Engineer: The target is a carboxylesterase from Oceanospirillaceae: MNLIEIPEQVTIEPERTADACLIWLHGLGADGYDFVSLMPHIGKRTDIRSLRCIFPHAPVRPVTFSGGMEMRSWYDIYASSPKRQVSQEQLLGSVSRILSIIQQQIDSGIESHRILLAGFSQGGAVAYQTAADCPHALGGLICLSTYIAELPTHSLSFQPANEALSIMIGHGTRDAVVPISLGDNARHQLEQLGFTPEWQSYPIQHEVCFEEADDVAAFIHRRINIAHPTPQPR

The starting nanobody is: EVQLVESGGGLVQPGRSLTLSCAASGFTISDYFMGWYRQAPGKQRELVAAIYDDFILHADSVKGRFTISRDNAKNSIYLQMNSLRPEDTALYYCAARELIASGKYDYWGQGTQVTVSS

Predicted starting complex, target first:
């Protein structure tokens, strides 16, 4: 596999012509490299030989609840307690950027139902809103250790193309950074919208364990190698 | 005690070859995402190549010229560098990373210098 980095993202190009794409959004203070080491784990459980993986870098910005410390952040966080308060403008700016990446993959010839979106922590909040706002039917959504952000003038409402989107939710039971109740609230909100997300908790903190990585790999397999298999050769 | 020790760097002319070695001790390399990184003066450290089991990753800038390999019996990884160019001049690091993500890293070697100059 071939790694390509530009200032905005890391891309892992598959050995074969790409016909599927995984877009993975990292958490606060990390970068696009954070989940690259997950790739061999996924590859042991599903065929990734035509899967392009895109790991965008969040922009470096001051983060208010961290005392203005500059780090890679998809959106500013004003408070995490008693209620998580975030910049709607910056979150929607990040959503717009990820929608543009999705469109670029479609324009390159990848069918939209073979595009998967994933996010961890802050990246998961962007992933939820991106999937909801996406006008193209996506292959699936993976939300790990995360929440649905409350946006005062932009409530979560799925475009018709994604009203039946397959969603996986994973969360650590001992997560002190994003309490599991926030992940459970996201599940409940999706159920109220008519979804049946796959939910699994793990006895871990704010992290991804080996079992969770296995469940992610199984979800990817079901979405791109069973439900929406590689297009037939001509 | 965990250690990664690089060797095989040096001064070479453009178009020549070098083989870098990284010997690991204190852990089993087959359990880790093993990689070669490089840092040129004034630039950020970048991934050159990585290996885990049958998964191999090369940076586009070295594709077709550099090859990563592993010897589990010697607990070592290697970087075969062919057709060396002046832009390959850097300090080359061996690194080990946990497969399962998020904030937990990483053993780093001290680095071995590669200088490509006519």
């Amino acid at each position: 596999m071939n790694l390509i980095e530009i200032p905005e993202q890391v891309t892992i190009e598959p050995e074969r012509t790409a016909d599927a794409c995984l877009i993975w959004l990292h958490g606060l203070g990390a970068d696009g490299y954070d989940f690259v080491s997950l790739m061999p784990h996924i590859g042991k459980r599903t065929d990734i030989r035509s899967l392009r993986c895109i790991f965008p870098h969040a922009p470096v910005r001051p983060v208010t609840f961290s005392g203005g410390m500059e780090m890679r952040s998809w959106y500013d966080i004003y408070a995490s307690s008693p209620k998580r308060q975030v910049s709607q403008e910056q979150l929607l700016g990040s959503v717009s950027r990820i929608l543009s990446i999705i469109q670029q993959q479609i324009d390159s010839g990848i069918e939209s139902h073979r595009i998967l979106l994933a996010g961890f922590s802050q990246g998961g909040a962007v992933a939820y809103q991106t999937a909801a706002d996406c006008p193209h039917a996506l292959g699936g959504l993976i939300c790990l250790s995360t929440y649905i952000a409350e946006l005062p003038t932009h409530s979560l409402s799925f475009q018709p193309a994604n009203e039946a989107l397959s969603i996986m939710i994973g969360h650590g039971t001992r997560d002190a950074v994003v309490p599991i109740s926030l992940g459970d609230n996201a599940r409940h909100q999706l159920e109220q919208l008519g979804f049946t997300p796959e939910w699994q908790s793990y006895p871990i903190q704010h992290e991804v364990c080996f079992e969770e990585a296995d469940d992610v790999a199984a979800f990817i397999h079901r979405r791109i190698n069973i439900a929406h298999p590689t297009p037939q050769p001509r | 005690e965990v250690q990664l020790v690089e060797s095989g760097g040096g001064l070479v002319q453009p178009g020549r070859s070098l083989t870098l070695s990284c010997a690991a001790s204190g852990f089993t390399i087959s359990d880790y995402f093993m990689g070669w990184y490089r840092q040129a003066p004034g630039k950020q450290r970048e991934l050159v190549a990585a290996i885990y089991d049958d998964f191999i990753l090369h940076a586009d800038s070295v594709k077709g010229r550099f090859t990563i390999s592993r010897d589990n019996a010697k607990n070592s990884i290697y970087l075969q560098m062919n057709s060396l160019r002046p832009e390959d001049t850097a300090l080359y690091y061996c690194a080990a990373r946990e497969l399962i993500a998020s904030g937990k890293y990483d053993y780093w070697g001290q680095g071995t210098q590669v200088t490509v100059s006519s």

Analyst: All structures and effects on binding here are computed, not measured, and reflect a prediction model's assessment of the interface.

Engineer: What does R97K in the binder's CDR3 do?

Analyst: Computed binding goes up, and this mutant becomes the reference. The arginine rests against target S37, whereas the lysine forms a salt bridge with target D34 and hydrogen-bonds to its backbone. The charge is unchanged, so the gain probably comes from placing it better.

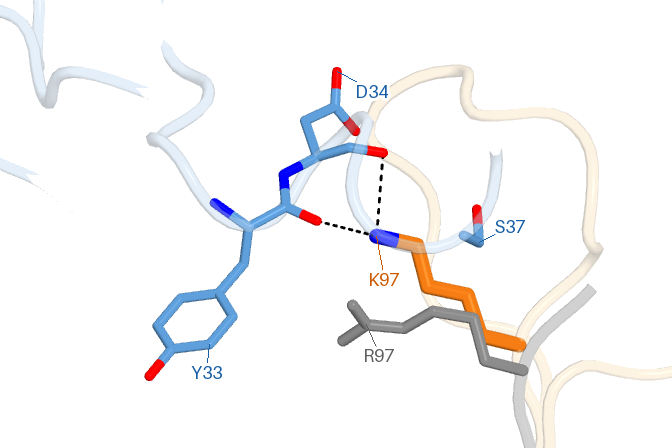
R97K is shown near target Y33, D34 and S37, with the old side chain gray, the new one orange and target residues blue. Throughout, dashed lines are the polar contacts of just the one model drawn; a bond that most other predictions lack is treated as absent in the text.

Engineer: And L57M in CDR2?

Analyst: It is predicted to weaken binding. Leucine nestles among target M1, N2, L3 and I12. Methionine keeps L3 and I12 and reaches V36, but leaves the first two residues, and binder I56, H58 and D60 lose backbone hydrogen bonds there. Leucine's shape may help hold the target's N-terminal strand against the binder.

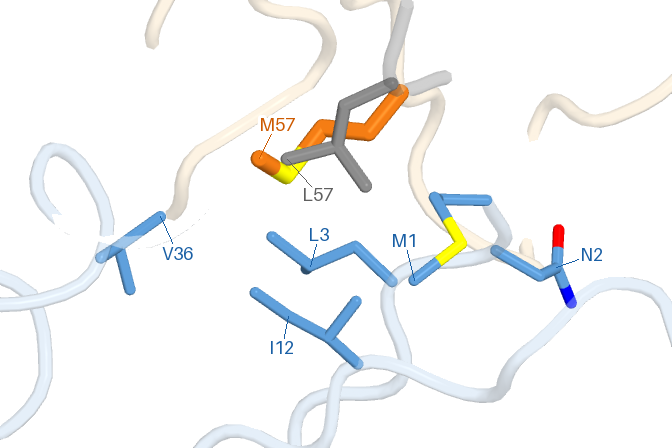
L57M is shown with target M1, N2, L3, I12 and V36.

Engineer: How about L57Y/G103Y?

Analyst: The predicted effect is strongly negative. In the reference, binder L57 sits against the target's N-terminal strand, and G103 in CDR3 makes a backbone hydrogen bond to target D34. The mutant has no reliable placement. Either tyrosine could crowd its site, but their effects cannot be separated.

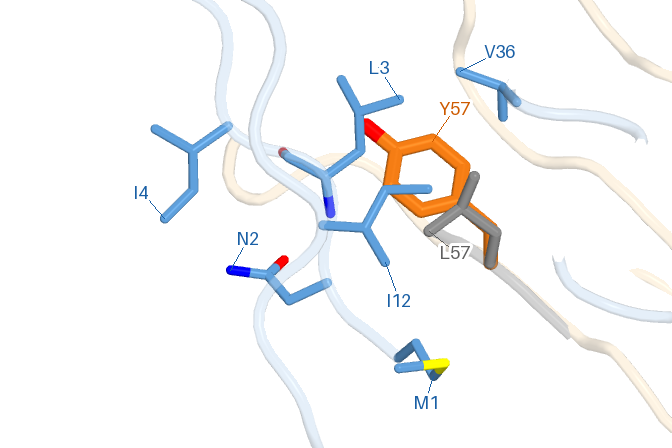
L57Y is overlaid on the reference pose beside target M1, L3, I12 and V36.

Engineer: What happens with F33Y/I100V?

Analyst: The modelled interaction gets weaker. In CDR1, the new tyrosine keeps target S37 and P40 but loses V36. In CDR3, valine keeps target V208 while trading C209 and F210 for H41 and A213. Binder D60 also loosens its hold on target N2. Poorer hydrophobic packing at either mutated site could be responsible.

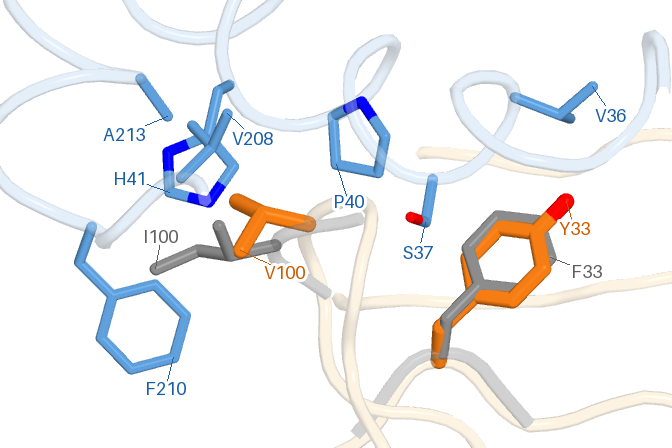
F33Y/I100V is shown with target V36, S37, P40, H41, V208 and F210.

Engineer: What about Y52V in CDR2?

Analyst: Computed binding goes down. Both side chains touch target P40, so that contact alone does not explain it. Elsewhere, binder I56 and D60 lose backbone hydrogen bonds to target M1 and N2, suggesting that a ring at position 52 helps seat the loop.

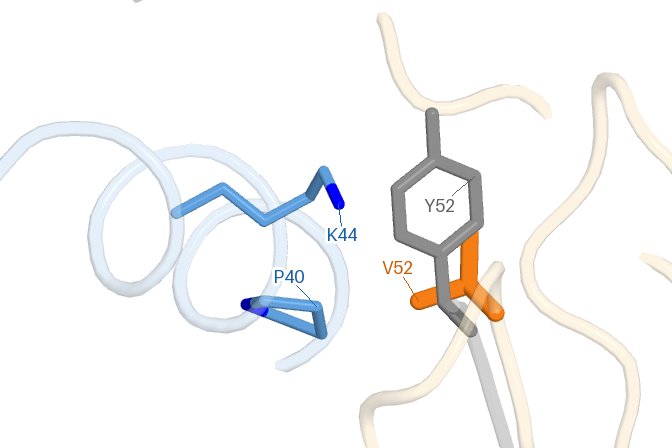
Y52V is shown beside target P40 and K44.

Engineer: And F33I?

Analyst: It is predicted to be very harmful. The binder's phenylalanine covers target V36, S37 and P40 on a helix, and with isoleucine the complex cannot be modelled with confidence. A broad, flat ring probably fits this surface in a way that a branched chain cannot.

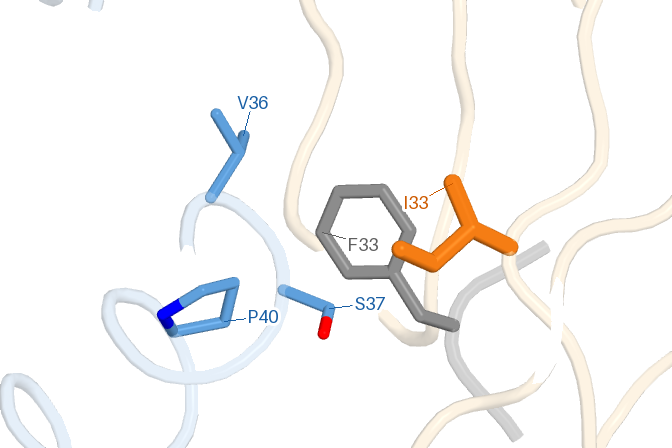
F33I is shown against target V36, S37 and P40.

Engineer: What does F55V/H58L/S102R do?

Analyst: Its predicted effect is negative. In CDR2, F55 touches target M1, M39, P40 and I48, while the smaller valine reaches only M1 and P40. Binder L58 preserves histidine's backbone bonds to target M1 and L3, and R102 in CDR3, like serine, only grazes the target. Lost packing at 55 is a plausible cause, though it is not isolated.

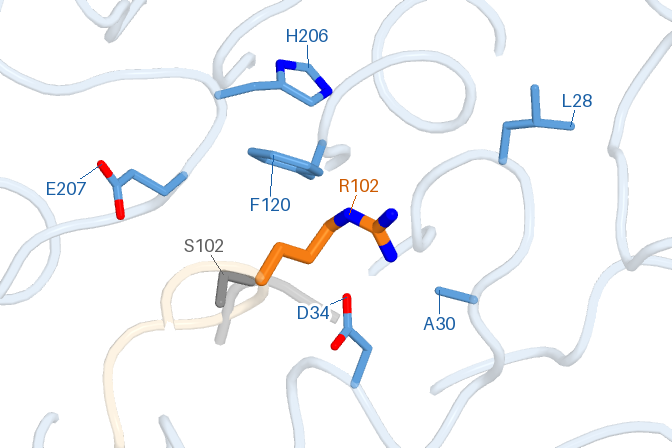
S102R is shown near target D34, F120, H206 and E207.

Engineer: How does F55I/L57V fare?

Analyst: Computed binding drops sharply. Binder F55 and L57 together cover a largely hydrophobic patch that includes target M1, L3, I12 and M39. The mutant's pose is too uncertain to read contacts from. Both replacements are hydrophobic but smaller and branched near the backbone, so they may fill the patch poorly.

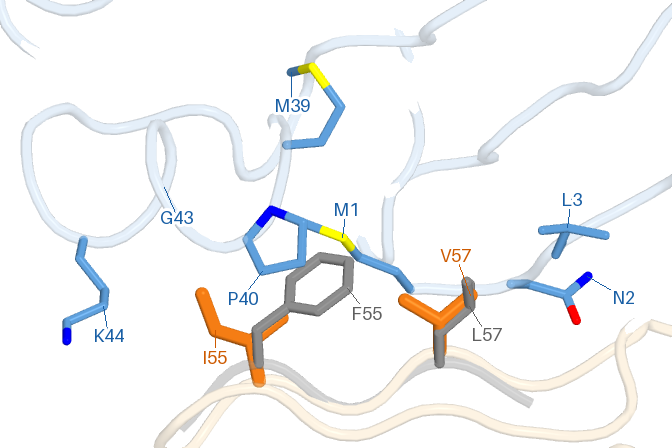
F55I/L57V is shown with target M1, N2, L3, M39 and P40.

Engineer: And I100V/G103R?

Analyst: It is predicted to be harmless, with no real gain, so the reference still carries only R97K. Valine keeps isoleucine's contacts with target V208, C209 and F210. Arginine exchanges glycine's backbone bond to target D34 for a salt bridge with E207, and binder L99 loses packing against target S37. These gains and losses may cancel.

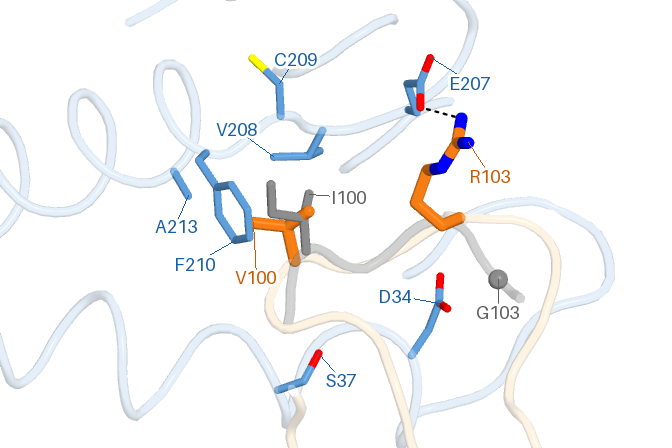
I100V/G103R is shown with target D34, E207, V208, C209 and F210.

Engineer: What comes of Y52T/D53Y?

Analyst: The modelled interaction gets much weaker. In the reference, binder Y52 leans on target P40 and D53 just brushes target K44. No dependable pose emerges for the mutant. Removing the ring at 52 could matter, as could replacing an acid near that lysine with a bulky group.

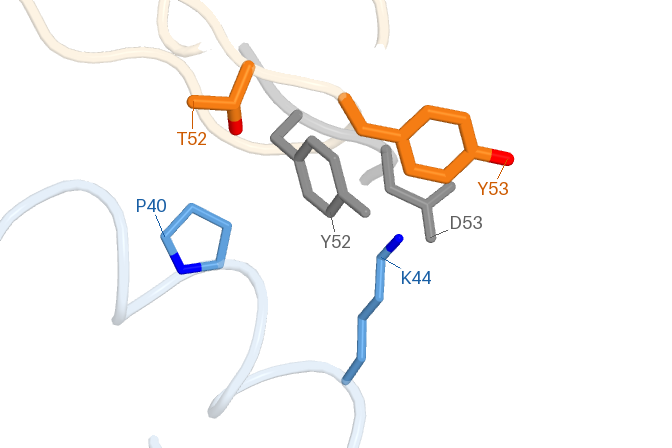
Y52T/D53Y is shown beside target P40 and K44.

Engineer: What about A59I/I100V/Y105F?

Analyst: It is predicted to weaken binding greatly. Binder position 59 in CDR2 stays at the fringe, and 105 in CDR3 has no lasting contact either way. Position 100 moves from target V208, C209 and F210 to L38, and binder D60 loses a backbone bond to target N2. Valine holds the original site in I100V/G103R, so it cannot simply be blamed, and the cause remains unclear.

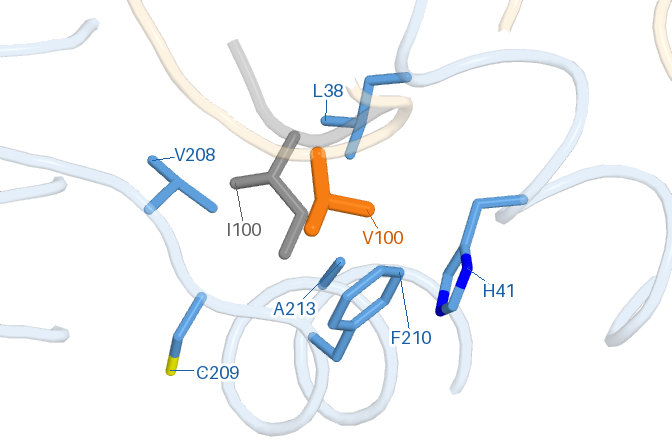
I100V is shown with target L38, V208, C209 and F210.

Engineer: And Y52D/F55T?

Analyst: Computed binding falls steeply. Both new residues still meet target P40, but threonine gives up phenylalanine's contacts with target M1, M39 and I48. CDR3 also loses packing against target F35 and S37. Small polar side chains seem poorly suited to this greasy surface.

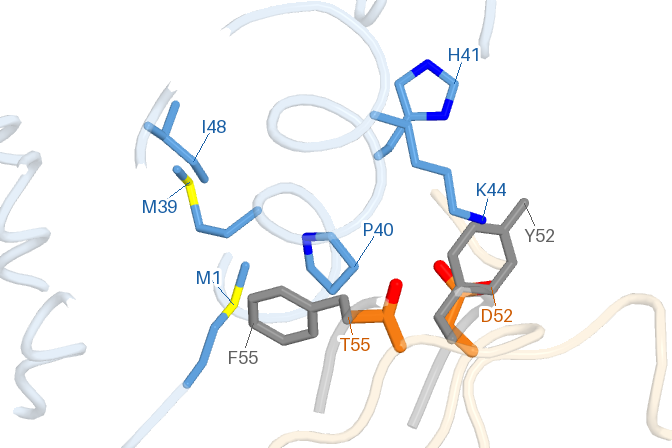
Y52D/F55T is shown with target M1, M39, P40 and I48.

Engineer: How does Y52I/L99Q/A101V turn out?

Analyst: The predicted effect is large and negative. Binder I52 still touches target P40, and V101 keeps alanine's contacts with target D34 and F35. In CDR3, Q99 retains target F210 and the backbone bond to S37, but loses leucine's packing against S37 and H41. Binder F33 also leaves target P40. Thinner coverage of the helix may explain it, with no single mutation clearly at fault.

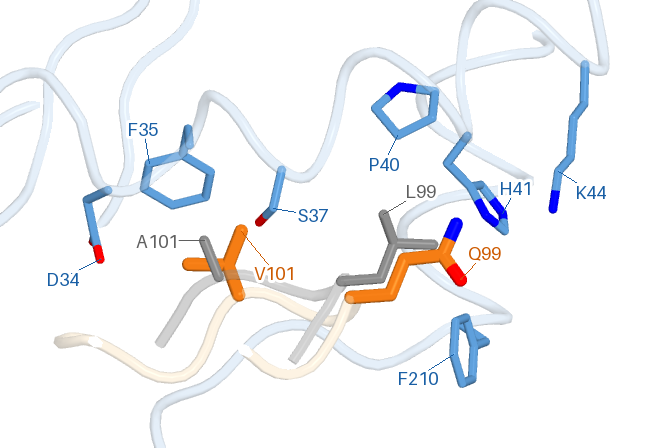
L99Q/A101V is shown with target D34, F35, S37, H41 and F210.

Engineer: What about I100T/A101N?

Analyst: The modelled interaction gets stronger, and both mutations join R97K in the reference. Threonine maintains isoleucine's contacts with target V208, C209 and F210. Asparagine keeps target F35, leaves D34 and reaches V208, hydrogen-bonding to its backbone. Binder L99 also gains a backbone bond with target L38. The amide may suit the exposed backbone of the target loop, although the pair shares the credit.

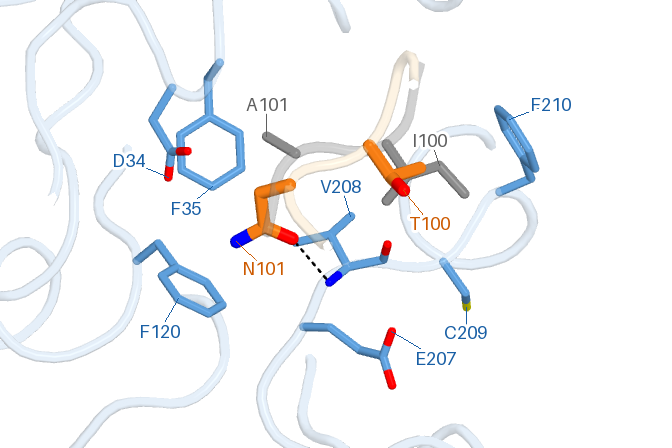
I100T/A101N is shown with target F35, V208, C209 and F210.

Engineer: And F33Y/I56V/E98D?

Analyst: This mutant is predicted to be severely harmful. In the reference, binder F33 lies on target S37 and P40, while binder I56 and E98 make backbone hydrogen bonds to target M1 and S37, respectively. The mutant cannot be placed reliably, so contacts offer no explanation. F33Y also appears in an earlier weakened mutant, which casts suspicion on its hydroxyl without isolating it.

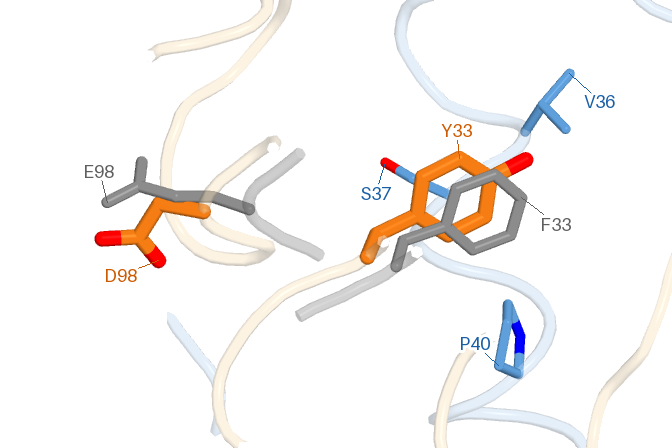
F33Y/E98D is shown near target V36, S37 and P40.

Engineer: What does Y52H/N101K/S102M do?

Analyst: It is predicted to strengthen binding, and all three mutations enter the reference. Histidine keeps a ring against target P40. Lysine gives up asparagine's contacts with target F35 and V208 and hardly engages. Where serine only skims target E207, methionine lies against D34, F35, F120 and E207. Binder K97 and G103 pick up hydrogen bonds to target D34, as E98 and L99 lose theirs to target S37 and L38, respectively. Methionine reaching the aromatic patch is a plausible source of the gain, but the three come together.

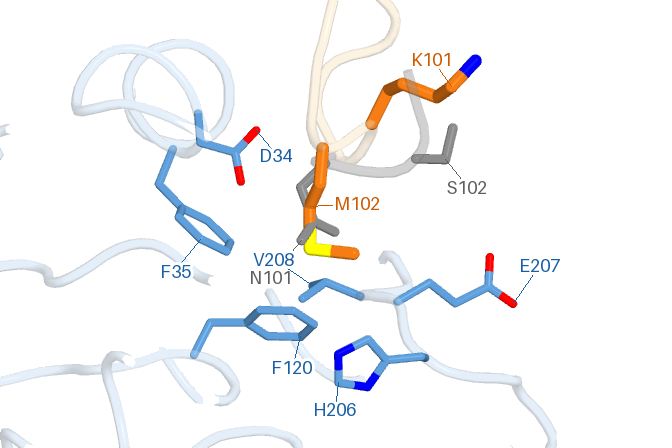
N101K/S102M is shown with target D34, F35, F120 and E207, with the old binder overlaid on the new pose.

Engineer: How about I56V/L57F?

Analyst: Computed binding goes down a long way. Leucine touches target M1 and I12 in this reference, and phenylalanine adds L3, V36 and P40. However, binder position 56 loses its backbone bond to target M1, F55 leaves target M39, and L99 loses its bond to target S37. Binder K97 swaps its hydrogen bond to target D34 for a salt bridge. The larger ring may win its contacts by displacing its neighbours.

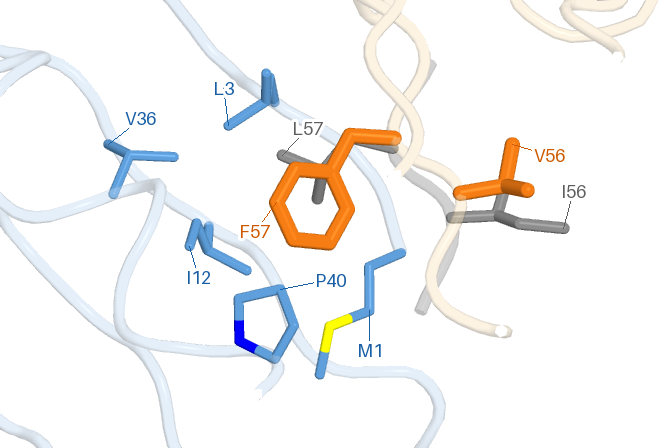
I56V/L57F is shown with target M1, L3, I12, V36 and P40.

Engineer: Which design is best overall?

Analyst: The one carrying Y52H/R97K/I100T/A101K/S102M. Its predicted binding is far stronger than the starting design's, and its interface is modelled with confidence.

Its sequence is: EVQLVESGGGLVQPGRSLTLSCAASGFTISDYFMGWYRQAPGKQRELVAAIHDDFILHADSVKGRFTISRDNAKNSIYLQMNSLRPEDTALYYCAAKELTKMGKYDYWGQGTQVTVSS

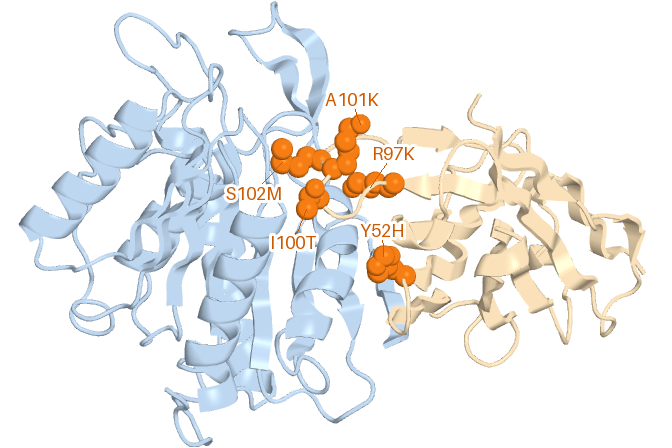
The final complex is shown with the target pale blue, the binder pale orange and side chains that differ from the start as orange spheres.

Engineer: So what does this target want from a binder?

Analyst: The predictions favor backbone pairing between binder positions 56, 58 and 60 and target M1 to L3, supported by leucine at 57. Around the target's helical stretch from V36 to P40, they favor phenylalanine at binder 33 and 55, and a ring, tyrosine or histidine, at 52.

In CDR3, they favor lysine at 97 facing target D34, leucine at 99 by target S37 and F210, and a compact branched residue such as threonine at 100 beside target F210. They also favor reaching target F35, either with asparagine at 101 or, as in the best design, with methionine at 102, which meets target F120 too. The preferences at 33, 52, 57 and 97 have support from single mutations, while the rest are inferred from combinations.

The changes to avoid are replacing the rings at binder 33, 52 or 55 with small or branched side chains, resizing L57, and adding contacts at the cost of backbone pairing with the target's N-terminal strand.